Side-chain substitutions in a minibinder against a bacterial EthD domain-containing protein

The surface we are looking at belongs to a bacterial EthD domain-containing protein. It is a largely hydrophobic patch where strands meet helices and a short loop, and a helical minibinder of 76 residues covers it.

Here is the target: MYVFTCLYHHPEDPQAFDDHFFAVHAPLARKVVELGLRSATATKLDPNPDGSPPPFHVKVDIVADSAEALQAAMNTPEGQAAQADMANFAGAGFVLFTGEVVDEIRPEFPRGT

And here is the starting binder: SLRDLMDNPAQYNFTQIFRMIKAAVKLIKEAGDDEEEKERIIEEALDILKEHTGNNPFLYSFFAGMLKGLVAQLEQ

Backbone model:
Amino acid sequence: MYVFTCLYHHPEDPQAFDDHFFAVHAPLARKVVELGLRSATATKLDPNPDGSPPPFHVKVDIVADSAEALQAAMNTPEGQAAQADMANFAGAGFVLFTGEVVDEIRPEFPRGT
Amino acid sequence: SLRDLMDNPAQYNFTQIFRMIKAAVKLIKEAGDDEEEKERIIEEALDILKEHTGNNPFLYSFFAGMLKGLVAQLEQ
């Protein structure tokens, strides 16, 4: 299992970032996920203890079966459109990395319903 | 120049690569009907990406795809 992570730096206009990200970017990301990826999540980070903005505005995690599956989905017209859309909201920049999942710990049994 | 935008790039922080790609797309738009100049700009941008991401095929493909996607939007 393979993970792609993108950490968006805090934007100058957080509301403009969010409006575009959820109305435009997220639908583009859905099209990429439907090309055989497991999931994509966007996480809003909590404020720092002093109430100031967090070190990153949004954390995106994309999970794939393999590096090959991730690359295949990204190397498509849908993937290129999602990558290109970052120019519309990610002007403050980002940190990006990938890696293999080497361990996963889950409950063996459902704890309830 | 496009190469001047790559002064002191930081690992994992791709703001400078991102700025270089946006600058390349702007130059391609300004080239209008000059297909030879557009090809030159694309090749220069891809060479810069290779120099700064060449040890990581995923990163090269990601940013090359970003460039191609933005260029495709100009043709829409």

Every structure is modelled, and every effect on binding is computed from those models rather than measured. We compare each mutant with the reference, the best design up to that point.

1. We begin with G65L in binder helix 3, where the glycine just grazes target Gln80 and Gln83. The mutant is a poorer predicted binder. Leucine reaches target Asn75, but binder Met66 loses its backbone hydrogen bond to target Gln83, so the added bulk may hold the helices apart.

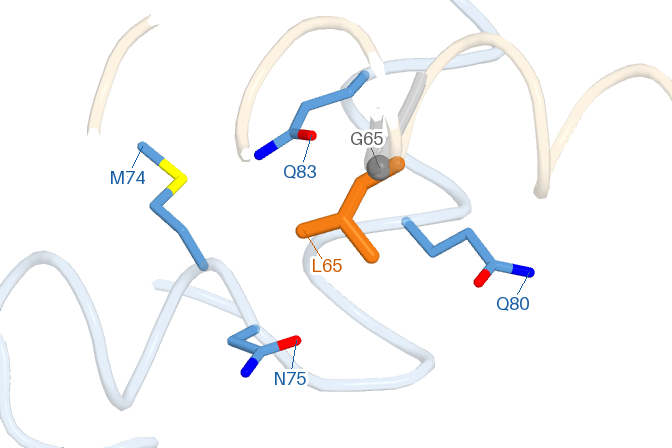
G65L, with the old residue gray, the new one orange, and target Met74, Asn75, Gln80 and Gln83 blue. Only one of the repeated predictions is pictured each time, with dashes for its possible hydrogen bonds; the text follows the consensus of the predictions, so the two can differ.

2. Next come F18I, F63Y and G65A. In helix 1, Phe18 rests on target Met86, Ala87, Ala90 and Phe94; in helix 3, Phe63 meets target Phe94 and Gly65 skims the surface. This is a far poorer predicted binder. No reliable pose emerges, so disrupted aromatic packing is only a guess.

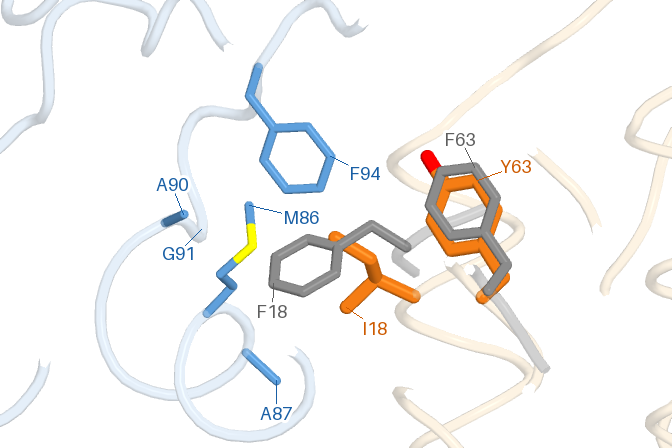
F18I and F63Y near target Met86, Ala87, Ala90 and Phe94.

3. Now take T15N, M66L and Q73I. Met66 lies against target Gln83 and Met86, while Thr15 brushes target Gly93 and its neighbours, and Gln73 brushes target Ala84. We get a much poorer predicted binder. Leu66 keeps the backbone hydrogen bond but trades target Met86 for Ala84. The other substitutions leave their contacts unchanged, suggesting that methionine's reach matters.

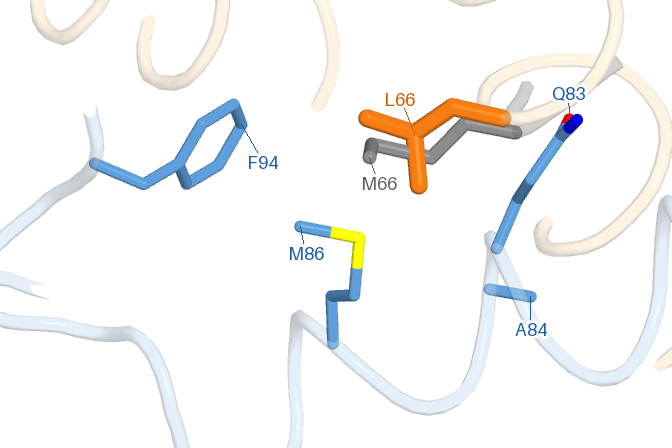
M66L beside target Gln83, Ala84 and Met86.

4. This mutant combines Y12V, M66V and K68R. The loop residue Tyr12 pairs its backbone with target Leu96 and touches Phe97; Met66 spans target Gln83 and Met86; Lys68 grazes target Gln80. It is a poorer predicted binder. Val12 has no lasting contact, Val66 keeps only packing on target Gln83, and Arg68 stays peripheral. These losses probably outweigh new packing by binder Phe14 and Phe63.

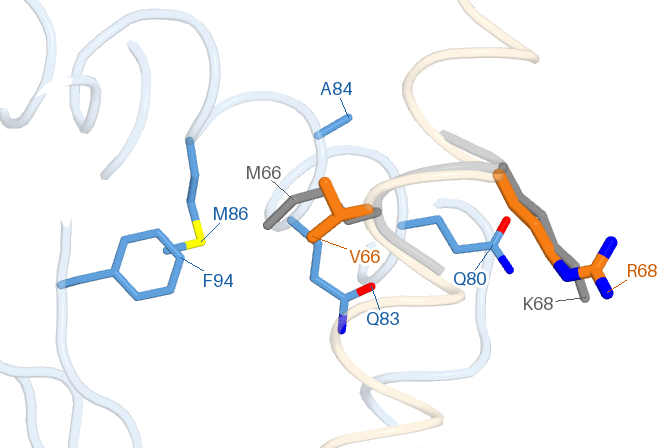
M66V and K68R with target Gln80, Gln83 and Met86.

5. F58V changes a helix 3 ring that sits on target Phe4, Leu70 and Thr98. The result is a better predicted binder, and it becomes the reference. Valine nestles among target Tyr2, Ala67, Leu70, Gln71 and Met74. Binder Asn56 gains a hydrogen bond to target Thr98 and binder Leu59 gains packing, although binder Phe14 leaves target Phe94. The smaller side chain may let the helix settle closer.

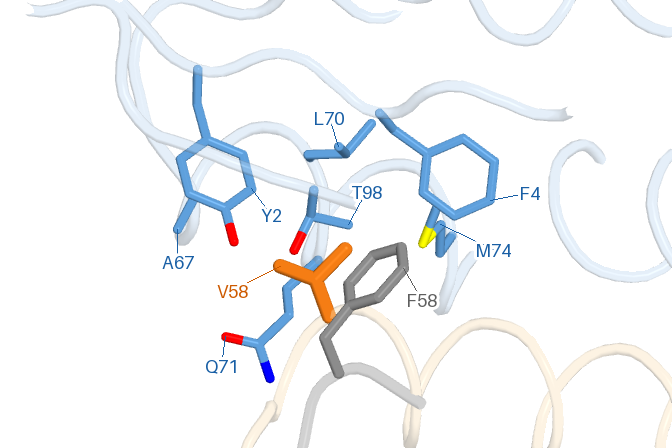
F58V among target Tyr2, Phe4, Ala67, Leu70, Gln71, Met74 and Thr98.

6. Consider F14P, T15N and K68N. Early in helix 1, Phe14 touches target Leu96 and Thr15 touches target Gly93, while Lys68 scarcely reaches target Gln80. We have a better predicted binder, and all three carry forward. Pro14 lies on target Phe94 and Val95, Asn15 hydrogen-bonds to the target Phe94 backbone, and Asn68 stays marginal. Binder Tyr12 now bonds to the target Leu96 backbone through its side chain. Proline often suits a helix start and may help here, but its effect is not isolated.

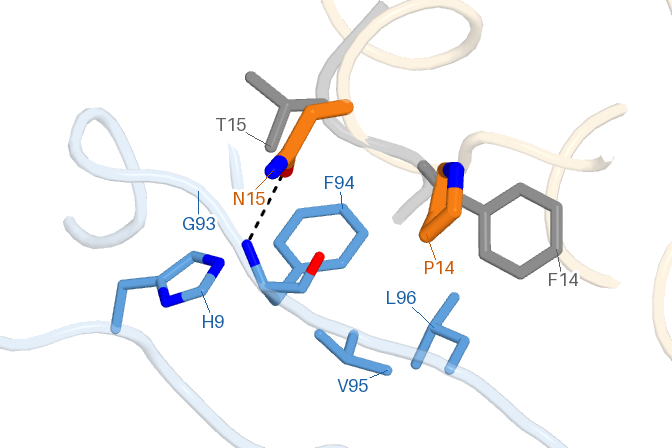
F14P and T15N along target Gly93, Phe94, Val95 and Leu96.

7. P57H, F62Y and G69W all fall in helix 3. Phe62 is surrounded by target Phe4, Met74, Gln83, Met86 and Leu96; Pro57 skims target Gln71, and Gly69 target Gln80 and Ala84. Together they make a poorer predicted binder. His57 adds little and Trp69 spreads along the target helix, but Tyr62 loses target Met86. A hydroxyl may be unwelcome in that greasy pocket.

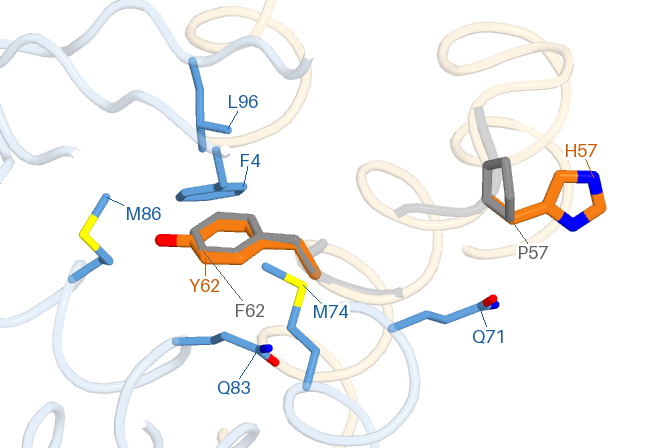
F62Y and P57H with target Phe4, Gln71, Met74, Met86 and Leu96.

8. We turn to N15T, L49I and N68K. Asn15 engages target Gly93 and Phe94, Leu49 in helix 2 has no settled target partner, and Asn68 grazes target Gln80. This mutant is a better predicted binder and our new reference. Thr15 keeps the same contacts, Ile49 and Lys68 add none, and binder Pro14 gains target Leu96. A subtle repacking of the binder could be responsible.

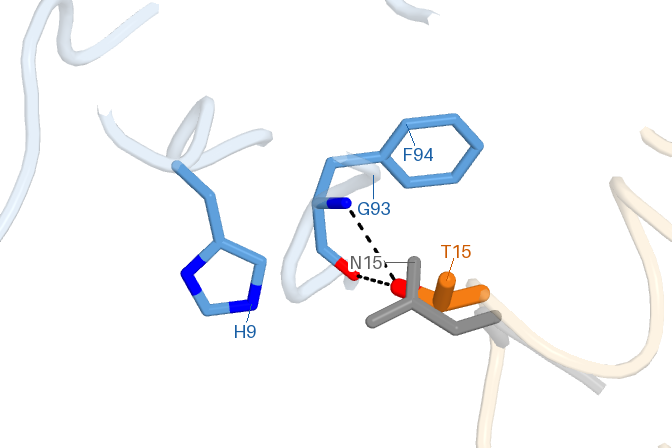
N15T near target His9, Gly93 and Phe94.

9. Y12E replaces the tyrosine that leans on target Leu96 and bonds to its backbone. As a predicted binder it is comparable, so the reference stays. Glutamate hydrogen-bonds to target His9 and touches Val95, which, with extra packing by helix 3, may make up for the tyrosine.

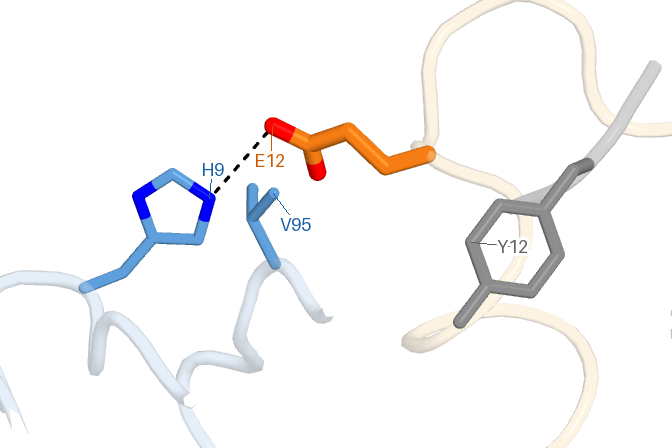
Y12E beside target His9 and Val95, with the old binder overlaid on the new pose.

10. Here we have F62L, M66S and Q73K. Phe62 fills its pocket, sharing target Gln83 and Met86 with binder Met66, and Gln73 skims target Ala84. The mutant is a far poorer predicted binder. Neither Leu62 nor Ser66 reaches target Met86, Lys73 makes only glancing contacts, and binder Phe18 and Phe63 lose packing. The shorter side chains probably leave the centre underfilled.

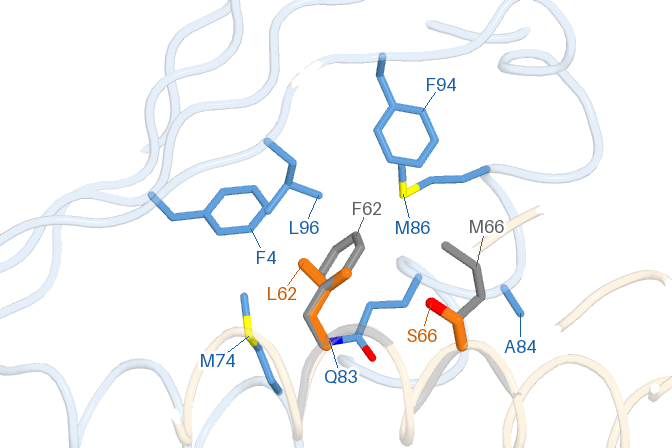
F62L and M66S facing target Phe4, Met74, Gln83, Met86 and Leu96.

11. E43Q removes a charge from helix 2, at a position with no persistent target contact. It gives an essentially equivalent predicted binder and is not kept. Glutamine finds no partner either, which likely explains the indifference.

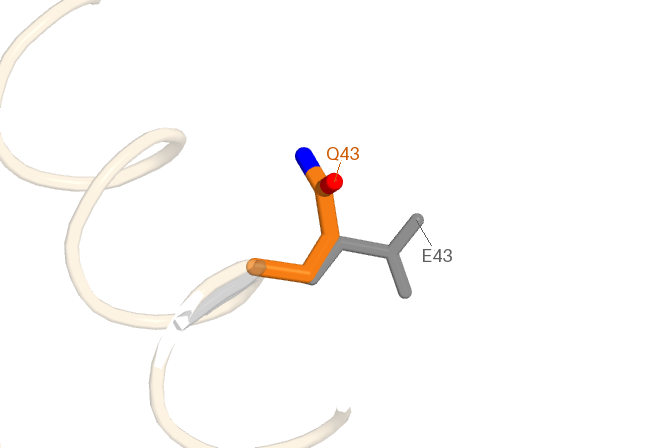
E43Q, with no target residue near enough to draw.

12. Now for F18W, K22L and G69W. Phe18 covers target Met86, Ala87, Ala90 and Phe94; Lys22 brushes target Ala87 and Gly91, and Gly69 target Gln80 and Ala84. A much poorer predicted binder results. Trp18 exchanges target Met86 for Gly91, Leu22 stays marginal, and Trp69 adds packing. Binder Arg19 gains a hydrogen bond, but binder Met66 and Leu70 lose target Met86 and Ala87, respectively. The large rings may wedge the centre open.

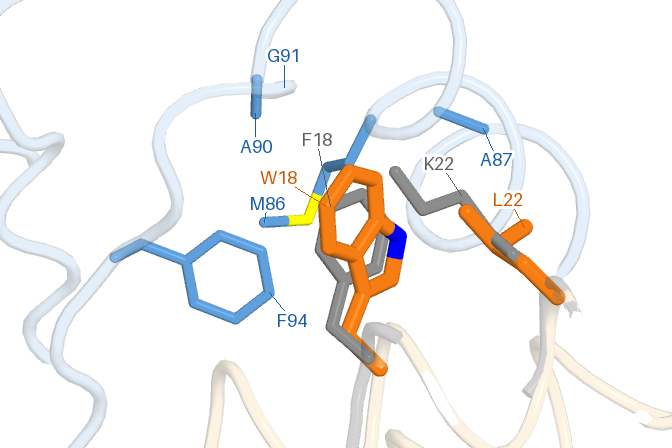
F18W and K22L near target Met86, Ala87, Gly91 and Phe94.

13. Q11M alters a loop residue with no stable hold on the target. The mutant is neither a better nor a poorer predicted binder, and the reference stands. Methionine also stays unengaged, apparently with nothing to bury itself against.

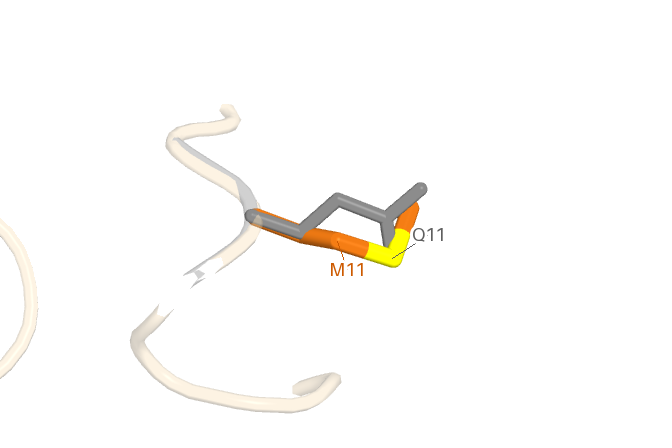
Q11M, with no target residue within drawing range.

14. Take V58D, K68H and G69F. Val58 contacts target Tyr2, Ala67, Leu70, Met74 and Thr98, while Lys68 and Gly69 hover by target Gln80. This is a far poorer predicted binder. Asp58 bonds to the target Gln71 backbone but sheds most of valine's packing, His68 disengages, and Phe69 lies on the target helix. Burying a charge among hydrophobic groups is a plausible cost.

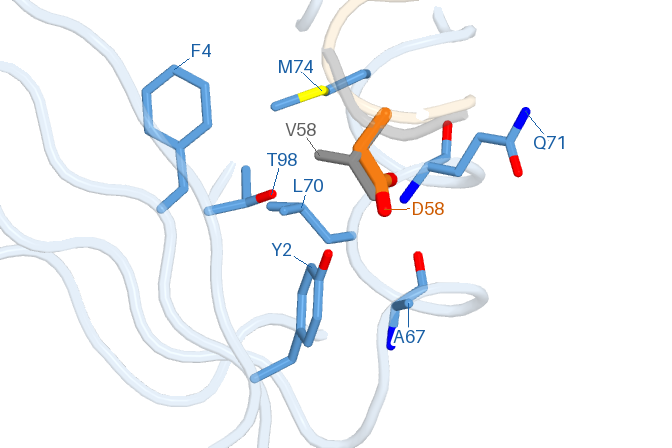
V58D among target Tyr2, Ala67, Leu70, Gln71, Met74 and Thr98.

15. P14R, T15F and S61H come together. Pro14 covers target Phe94 through Leu96, Thr15 bonds to the target Phe94 backbone, and Ser61 in helix 3 bonds to target Gln71 and Asn75. They yield a poorer predicted binder. Arg14 retains only target Leu96, Phe15 packs without the hydrogen bond, and His61 loses target Asn75. Binder Tyr12 loses its bond too, so a disrupted polar network may be the cause.

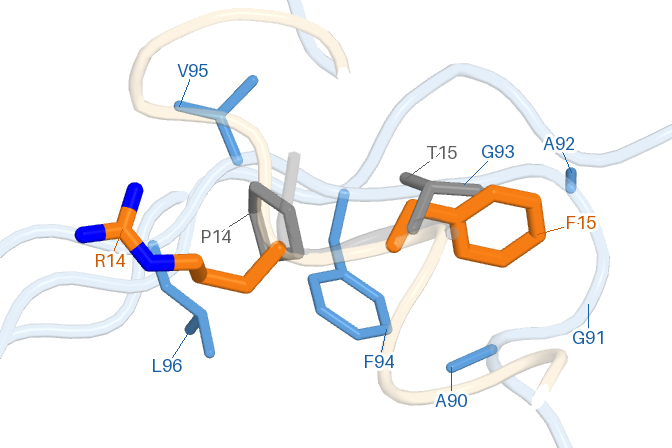
P14R and T15F along target Gly91, Gly93, Phe94 and Leu96.

16. G69S adds a small side chain where glycine lightly meets target Gln80 and Ala84. We get a similar predicted binder and keep the reference. Serine touches target Gln80 and bonds to its backbone, perhaps only repaying the cost of leaving water.

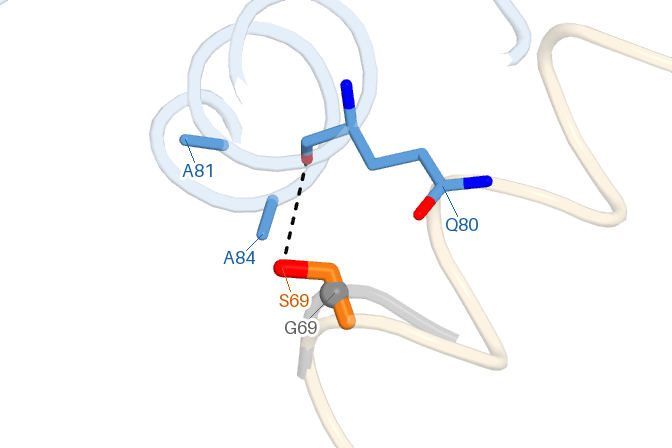
G69S beside target Gln80, Ala81 and Ala84.

The best design overall is mutant 8. It differs from the start by F14P, L49I and F58V, and is a far better predicted binder, with a confidently modelled interface.

Its sequence is: SLRDLMDNPAQYNPTQIFRMIKAAVKLIKEAGDDEEEKERIIEEALDIIKEHTGNNPVLYSFFAGMLKGLVAQLEQ

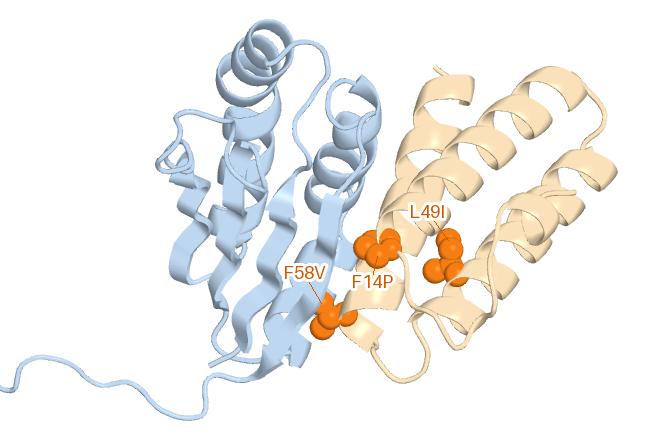
The final complex, with the target pale blue, the binder pale orange, and the side chains changed by F14P, L49I and F58V as orange spheres.

So what does this target want? The predictions favor a well-filled hydrophobic centre, with binder Phe18, Phe62 and Met66 converging on target Met86, supported by binder Phe63 and Leu70. At binder position 58 they favor a compact hydrophobic residue, valine being the one gain traced to a single substitution. Along the target strand, they favor binder Pro14 for packing and a small hydrogen-bonding residue at 15, while position 12 accepts tyrosine or glutamate. Binder Asn56 and Ser61 supply further hydrogen bonds.

The predictions argue against leucine's bulk at binder position 65. With less certainty, because these substitutions come in combinations, they also disfavor replacing Phe18 or Phe62, shortening Met66, and placing a charge at 58 or a large ring at 69. In these models, extra contacts at the rim do not make up for a disturbed centre.